Nanobody substitutions against a SUF system NifU family protein

The surface this nanobody covers is largely helical, with hydrophobic side chains set among charged ones and loops at its margins. It belongs to a SUF system NifU family Fe-S cluster assembly protein from Spirochaetaceae. Every structure here is modelled, and every gain or loss of binding is computed rather than measured.

Target sequence: MSLYKETLMKHFRDPQFKRELTNYQEMEDGVNPSCGDNITLYLNKNDNIIEEISFTGNGCAISMASADILCSIITKTTDPKAVILEFIQMITGGDITFKDDLEVLNVFKEMQNFPARRSCAILPWKTLEKVLS

Starting nanobody: QVQLQESGGGLVQAGSSLRLACAATGSTDYLEGMGWYRQAPGKQRGMVAIIYANGNTKYADSVKGRFTISRDNAKNTVYLQMNSLKPEDTATYYCHARDFLPGPGTEDEENYWGQGTQVTVSS

Here is the predicted structure of the unmutated complex.
Amino acid sequence: MSLYKETLMKHFRDPQFKRELTNYQEMEDGVNPSCGDNITLYLNKNDNIIEEISFTGNGCAISMASADILCSIITKTTDPKAVILEFIQMITGGDITFKDDLEVLNVFKEMQNFPARRSCAILPWKTLEKVLS
Amino acid sequence: QVQLQESGGGLVQAGSSLRLACAATGSTDYLEGMGWYRQAPGKQRGMVAIIYANGNTKYADSVKGRFTISRDNAKNTVYLQMNSLKPEDTATYYCHARDFLPGPGTEDEENYWGQGTQVTVSS
């Protein structure tokens, strides 16, 4: 119960990946048109593997925590596009459970109970999807 | 449940300064932010300044450069330093706090309000 709130608040209050990378290959801006939250992703990748990623931006606690969590785990998969699709499916009501290195993403299952916050949670992921397409 | 207590309002002349304080008690560990709103007679309540748990701040255009919001985390208290006060700043000032997640089954944020403190700026 409080674990999901505690985890999200930690990533909002003390983010580990909120910075501009020194030498990035790609960057992408995302804006949530509903509330004006904004994010910029900075990344280095090799083929389908994201080697390094960070973000900057301003927004609600959910969008900022989601960006930090995304950055913390997306380098641990060889298929980031699949993870993006599964995350968005989970947020929108799908019965998806993440395992192993991605297990922290399960804290976002609670967003199924907060429809007004779904776009906040999704913003960093849609931004990443855009740069990977 | 969060309870908010404002202090520091009063009657001052234009050009003067005031400092408002808002102490938060109760379940304060998961507040996304705290701030100040104001309402003059016949007007809607409007945002003045917000300080978020990550340290970011937001100000209404009408108060930028004159008002400064700050937070003492040890006391769960936010302050609004109001400099160069104008008659148009006259209003009831309300402390506001917001939970970082809305309640289950609601589309709205959980919002907490103080009782308000009057600021009157005479010419």
């Amino acid at each position: 119960m409080s674990l999901y709130k505690e985890t999200l608040m930690k990533h909002f209050r003390d983010p580990q990946f909120k910075r501009e990378l020194t030498n990035y290959q790609e960057m992408e801006d995302g804006v949530n048109p509903s509330c004006g939250d904004n994010i910029t992703l900075y990344l280095n990748k090799n083929d389908n593997i994201i080697e390094e990623i960070s973000f900057t931006g301003n927004g609600c606690a959910i969008s900022m925590a989601s960006a930090d969590i995304l950055c913390s785990i997306i380098t641990k998969t060889t298929d980031p596009k699949a993870v993006i699709l599964e995350f968005i499916q989970m947020i929108t009501g799908g019965d998806i459970t993440f395992k192993d290195d991605l297990e922290v993403l399960n804290v976002f299952k609670e967003m199924q109970n907060f429809p007004a916050r779904r776009s906040c949670a999704i913003l960093p992921w849609k931004t990443l999807e855009k740069v990977l397409s | 449940q969060v309870q908010l207590q404002e202090s520091g309002g009063g009657l001052v002349q234009a050009g003067s300064s005031l400092r408002l304080a808002c102490a938060a008690t109760g379940s304060t560990d998961y507040l996304e932010g705290m701030g100040w709103y104001r309402q003059a007679p016949g007007k809607q309540r409007g945002m003045v300044a917000i300080i978020y748990a990550n340290g970011n701040t937001k100000y209404a255009d009408s108060v930028k450069g004159r008002f400064t919001i700050s937070r003492d985390n040890a006391k769960n208290t936010v302050y609004l330093q109001m400099n160069s006060l104008k008659p148009e700043d006259t209003a009831t000032y309300y402390c506001h706090a917001r939970d970082f997640l809305p309640g289950p089954g609601t589309e709205d944020e959980e919002n907490y309000w103080g009782q308000g403190t009057q600021v009157t700026v005479s010419s």

Numbering runs sequentially along each chain and follows no antibody scheme. All substitutions are in the binder, whose binding loops are CDR1, CDR2 and CDR3. Each trial is made on, and compared with, the current lead, which is initially the starting design.

Problem 1. Binder P102, in CDR3, rests against target F114 and R117. P102I is predicted to impair recognition. True?

Solution. True, predicted recognition is impaired. The variant has no reliable placement on the target, so its contacts cannot be read. Proline restricts the backbone and may help shape this loop.

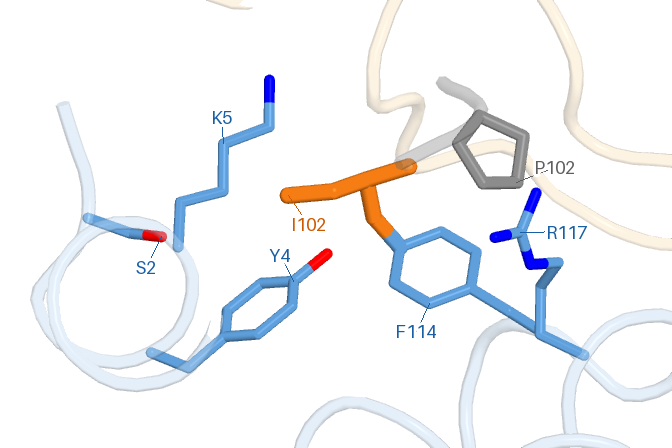
P102I near target F114 and R117, with the old side chain gray, the new one orange and target residues blue. Throughout, dashed lines are the polar contacts of just the one model drawn; the discussion ignores those that don't recur across predictions.

Problem 2. Binder Y30, in CDR1, touches target K5 and M9, while P102 meets F114 and R117. If we make Y30F and P102V, do we lose predicted affinity?

Solution. Yes, predicted affinity falls, and the docking is uncertain. Losing proline may again matter, but its effect cannot be separated from losing the tyrosine hydroxyl.

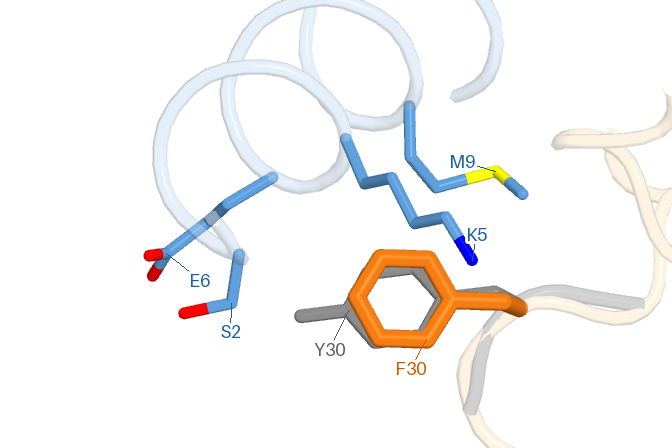
Y30F, laid onto the earlier design's pose, near target K5, E6 and M9.

Problem 3. Binder N54, in CDR2, touches target F12. Binder F100, in CDR3, lies among target K5, L8, M9, A61 and I62. Do N54Y and F100Y together leave the target more firmly bound in the model?

Solution. No, less firmly, with no dependable pose. Both add bulk, and a hydroxyl may be unwelcome in the mostly nonpolar site around position 100, but this pair isolates neither effect.

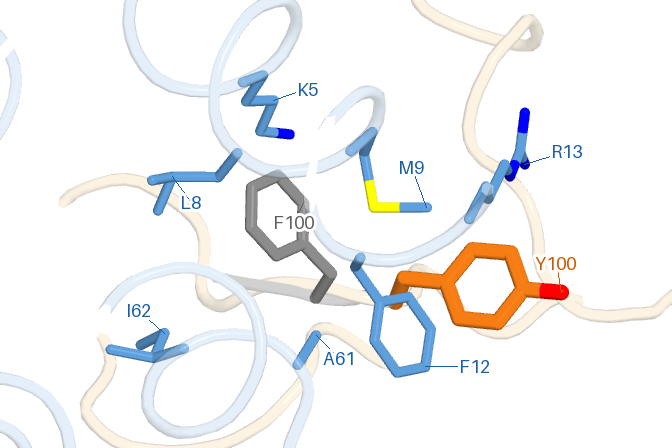
F100Y among target K5, L8, M9, A61 and I62.

Problem 4. Binder E32, in CDR1, touches target F12 and A61 and hydrogen-bonds to the A61 backbone. Binder E107, in CDR3, touches target P115. Is a variant with E32I and E107T expected to keep, gain or lose binding?

Solution. It is likely to lose binding, and its placement is unresolved. Isoleucine's side chain cannot hydrogen-bond, which is one possible cause, though E107T may also contribute.

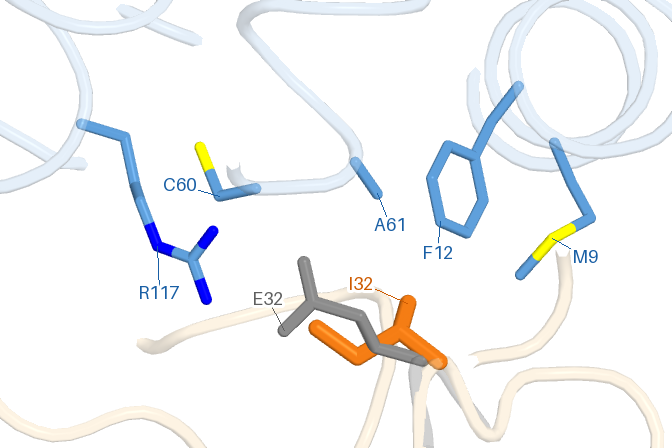
E32I, laid onto the earlier design's pose, near target F12 and A61.

Problem 5. Binder N54 sits against target F12. Is the N54L variant predicted to bind less well than the current lead?

Solution. Yes, less well. Leucine seems a natural partner for an aromatic ring, yet no convincing complex emerges to show what changes.

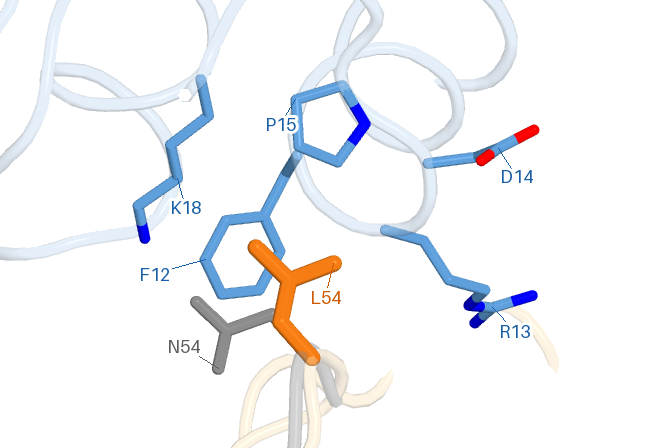
N54L, laid onto the earlier design's pose, near target F12, R13 and K18.

Problem 6. Binder E32 hydrogen-bonds to target A61, and binder L101, in CDR3, touches target Y4, K5 and I62. Do E32I and L101Q improve predicted binding?

Solution. No, predicted binding is worse and the pose doubtful. The pair removes a hydrogen-bonding group and makes a hydrophobic contact polar, and either could be costly.

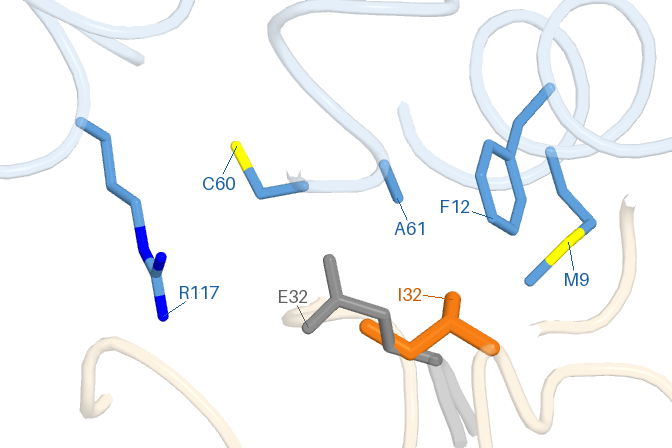
E32I near target M9, F12 and A61.

Problem 7. Binder N54 contacts target F12. N54Y alone is predicted to impair recognition. True?

Solution. True, predicted recognition suffers, again without a trustworthy pose. Since this substitution is unfavorable by itself, the earlier pair says little about F100Y.

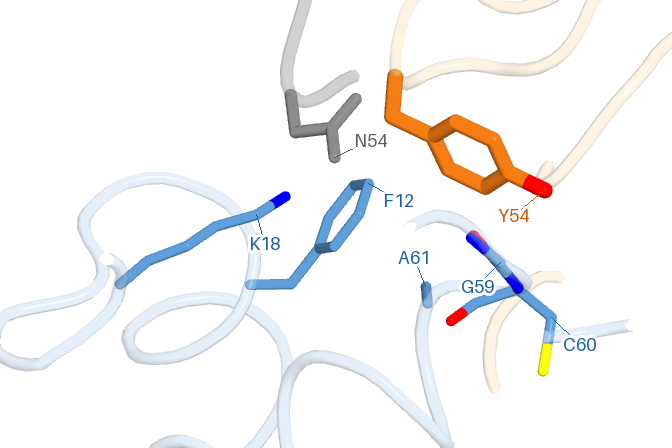
N54Y near target F12, K18 and A61.

Problem 8. Binder L101 lies against target Y4, K5 and I62. If we make L101F, do we lose predicted affinity?

Solution. Yes, it falls. The model cannot place the variant with confidence, but extra hydrophobic bulk alone appears not to help here.

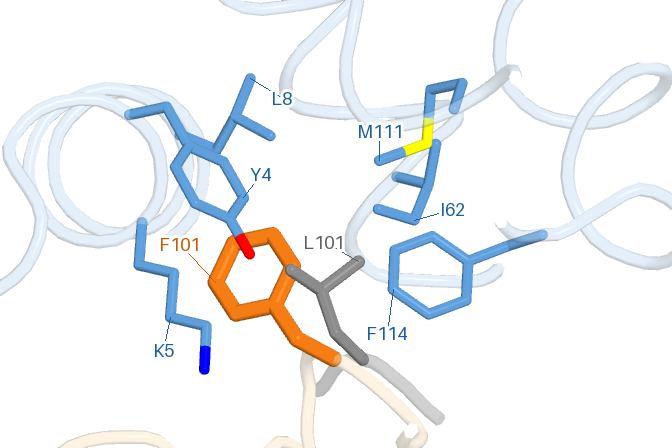
L101F among target Y4, K5, L8 and I62.

Problem 9. Binder E32 hydrogen-bonds to target A61, and binder R98, in CDR3, lies near the likewise positive target R117. Do E32N and R98Y give a firmer predicted hold?

Solution. No, a less firm one, with uncertain docking. The shorter asparagine may not reach A61, or arginine may be useful despite its charge.

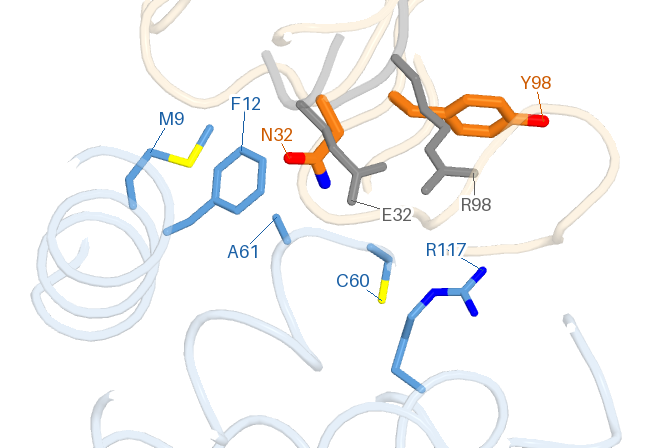
E32N and R98Y near target F12, A61 and R117.

Problem 10. Binder N54 borders target F12. Is N54I expected to keep, gain or lose binding?

Solution. It is likely to lose binding, and no clear pose forms. Leucine, tyrosine and isoleucine all fare worse here, suggesting that asparagine's small polar side chain or backbone preferences suit CDR2.

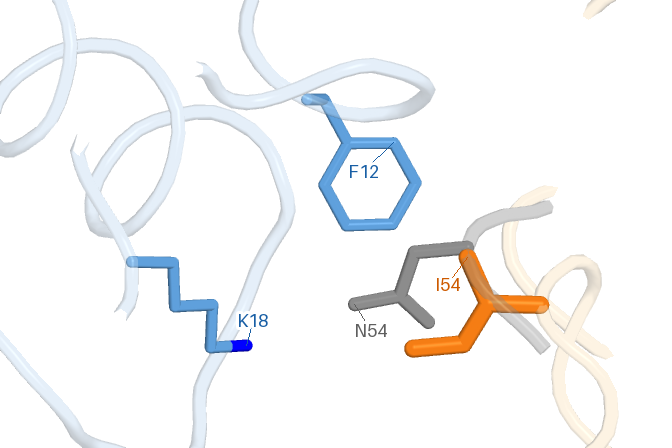
N54I near target F12 and K18.

Problem 11. Binder Y52, in CDR2, only grazes target F12, while R98 sits near target R117. Is a variant with Y52L and R98V predicted to bind less well?

Solution. Yes, less well. Without a reliable complex, neither substitution can be singled out. The starting design is still the current lead.

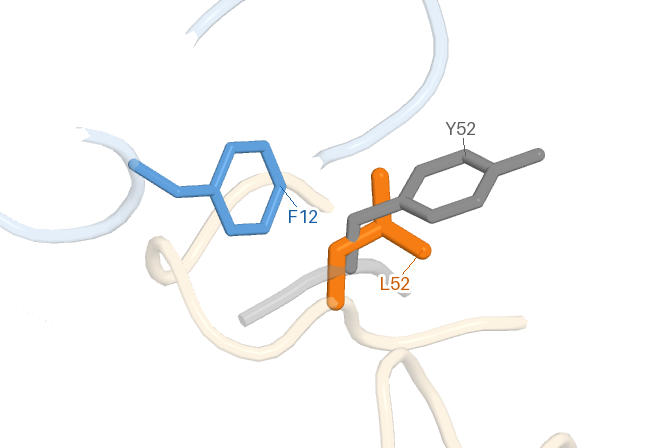
Y52L beside target F12.

Problem 12. Binder F100 contacts target K5, L8, M9, A61 and I62. Does F100I improve predicted binding?

Solution. Yes, predicted binding rises greatly, and F100I is carried forward. I100 keeps those neighbors except I62, and its backbone now hydrogen-bonds to target R117. Binder Y30 gains target E6 and binder A53 gains target M9, while binder L101 leaves target Y4. A smaller, still hydrophobic side chain probably lets the loops settle better against the helices.

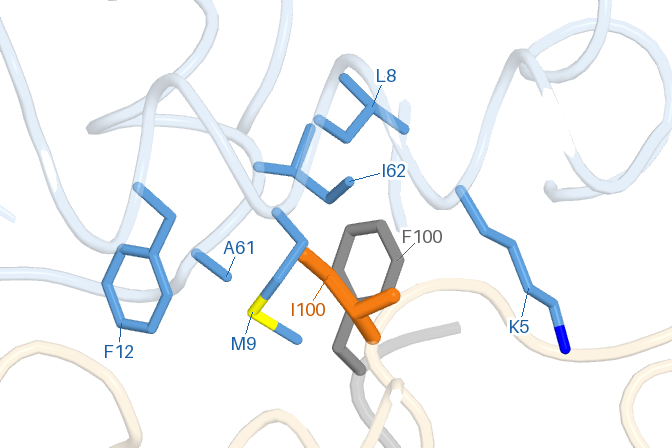
F100I among target K5, L8, M9, A61 and I62.

Problem 13. In the current lead, binder L101 touches target K5, L8 and F114. L101Y is predicted to impair recognition. True?

Solution. Not true; predicted recognition improves, and L101Y joins the current lead. Y101 contacts target M1, Y4, K5, L8, E110 and M111 and hydrogen-bonds to the V107 backbone. Binder P102 gains target M111, and the binder's own E110 forms a salt bridge with target R117. Tyrosine probably suits this site by pairing a ring with a polar tip. The earlier L101F lacked that tip, but it also lacked I100.

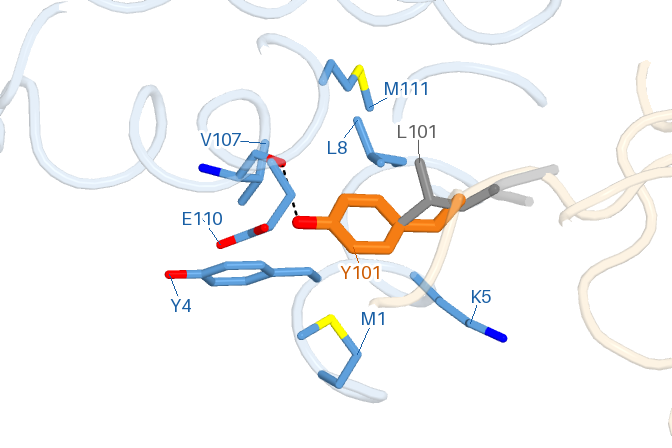
L101Y among target Y4, K5, L8, V107, E110 and M111.

Problem 14. Binder Y101 lies between target helices and hydrogen-bonds to the V107 backbone. If we make Y101F, do we lose predicted affinity?

Solution. Yes, predicted affinity falls sharply, so tyrosine stays. F101 still touches target Y4, K5, E110 and M111 but loses M1, L8 and the V107 bond. Binder I100 also loses its backbone bond to target R117. Only the hydroxyl is removed, so it probably anchors the ring and steadies the neighboring loop.

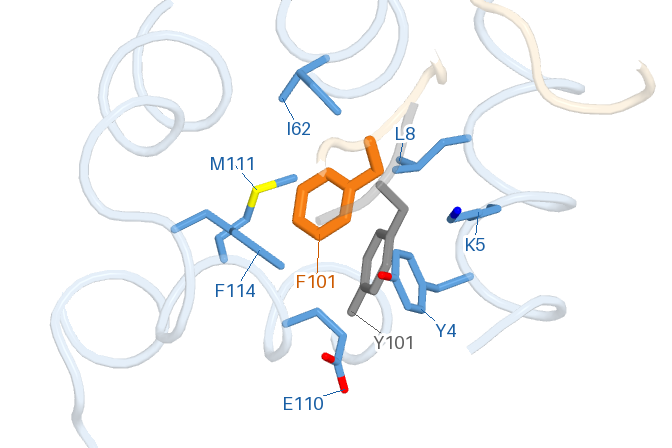
Y101F among target Y4, K5, E110 and M111.

Problem 15. Binder N56, in CDR2, now just brushes target K18 and N58. Binder E110, in CDR3, forms a salt bridge with target R117. Do N56D and E110D leave the target more firmly bound in the model?

Solution. Yes, more firmly, and both are carried forward. D56 makes a new salt bridge with target K18, while the shorter D110 keeps the one with R117. The added charge pair is a plausible reason, but neither substitution is tested alone.

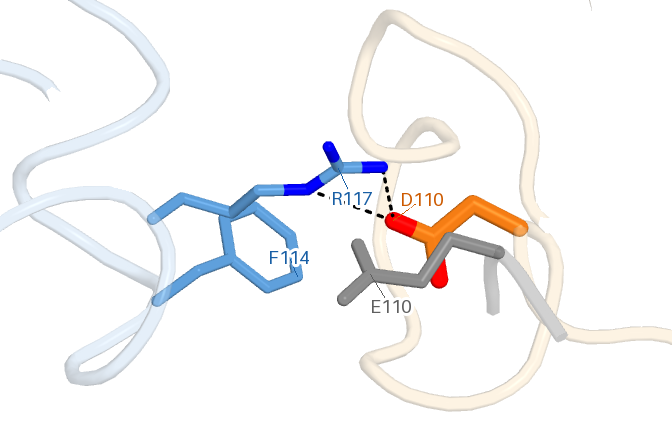
E110D near target F114 and R117.

Problem 16. Binder R98 lies against target R117, positive beside positive. Is R98E expected to keep, gain or lose binding?

Solution. It is likely to lose a great deal, so the current lead stands. E98 does form a salt bridge with R117, and binder P102 gains contact with R117, so the contacts do not explain the loss. One possibility is that R98 supports CDR3 by balancing nearby binder acids such as D110.

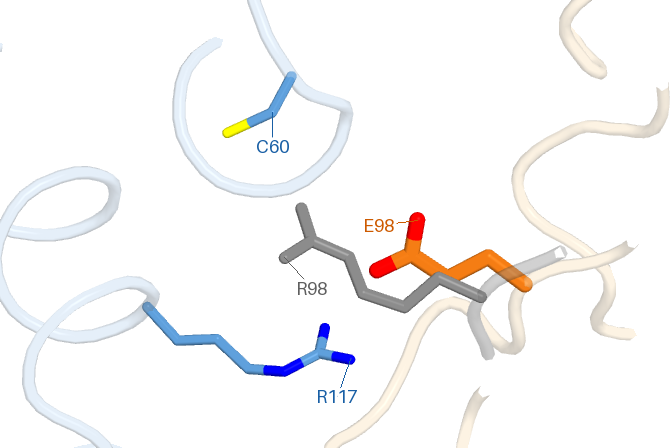
R98E near target C60 and R117.

The best design overall carries N56D, F100I, L101Y and E110D. It is predicted to bind far better than the start, and its modelled interface is moderately confident.

Final nanobody: QVQLQESGGGLVQAGSSLRLACAATGSTDYLEGMGWYRQAPGKQRGMVAIIYANGDTKYADSVKGRFTISRDNAKNTVYLQMNSLKPEDTATYYCHARDIYPGPGTEDEDNYWGQGTQVTVSS

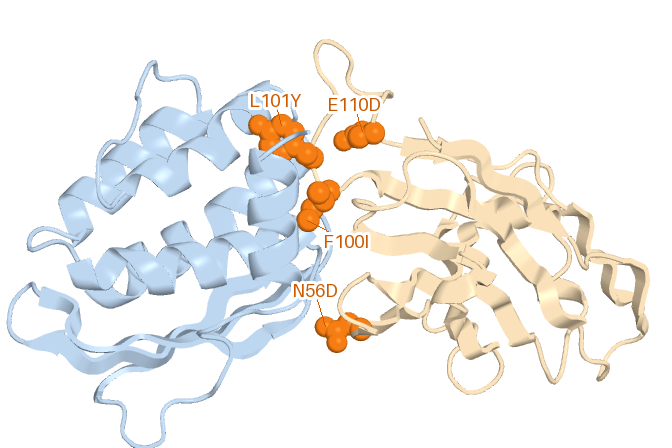
The whole final complex, with the target pale blue, the binder pale orange and side chains that differ from the start as orange spheres.

For this target, the predictions favor an interface centered on CDR3. Position 100 suits a compact hydrophobic isoleucine against target L8, M9 and A61. Position 101 suits tyrosine, whose hydroxyl can reach the V107 backbone, and position 102 suits proline against M111 and F114. Around this core, binder D56, D99 and D110 pair with target K18, K5 and R117, respectively. Binder Y30 and E32 supply contact with the target helix around M9 and a hydrogen bond to A61, though both are varied only alongside other substitutions.

The predictions argue against larger hydrophobic residues in place of binder N54, phenylalanine at 101, isoleucine at 102 and reversing the charge of R98, even when that creates a salt bridge.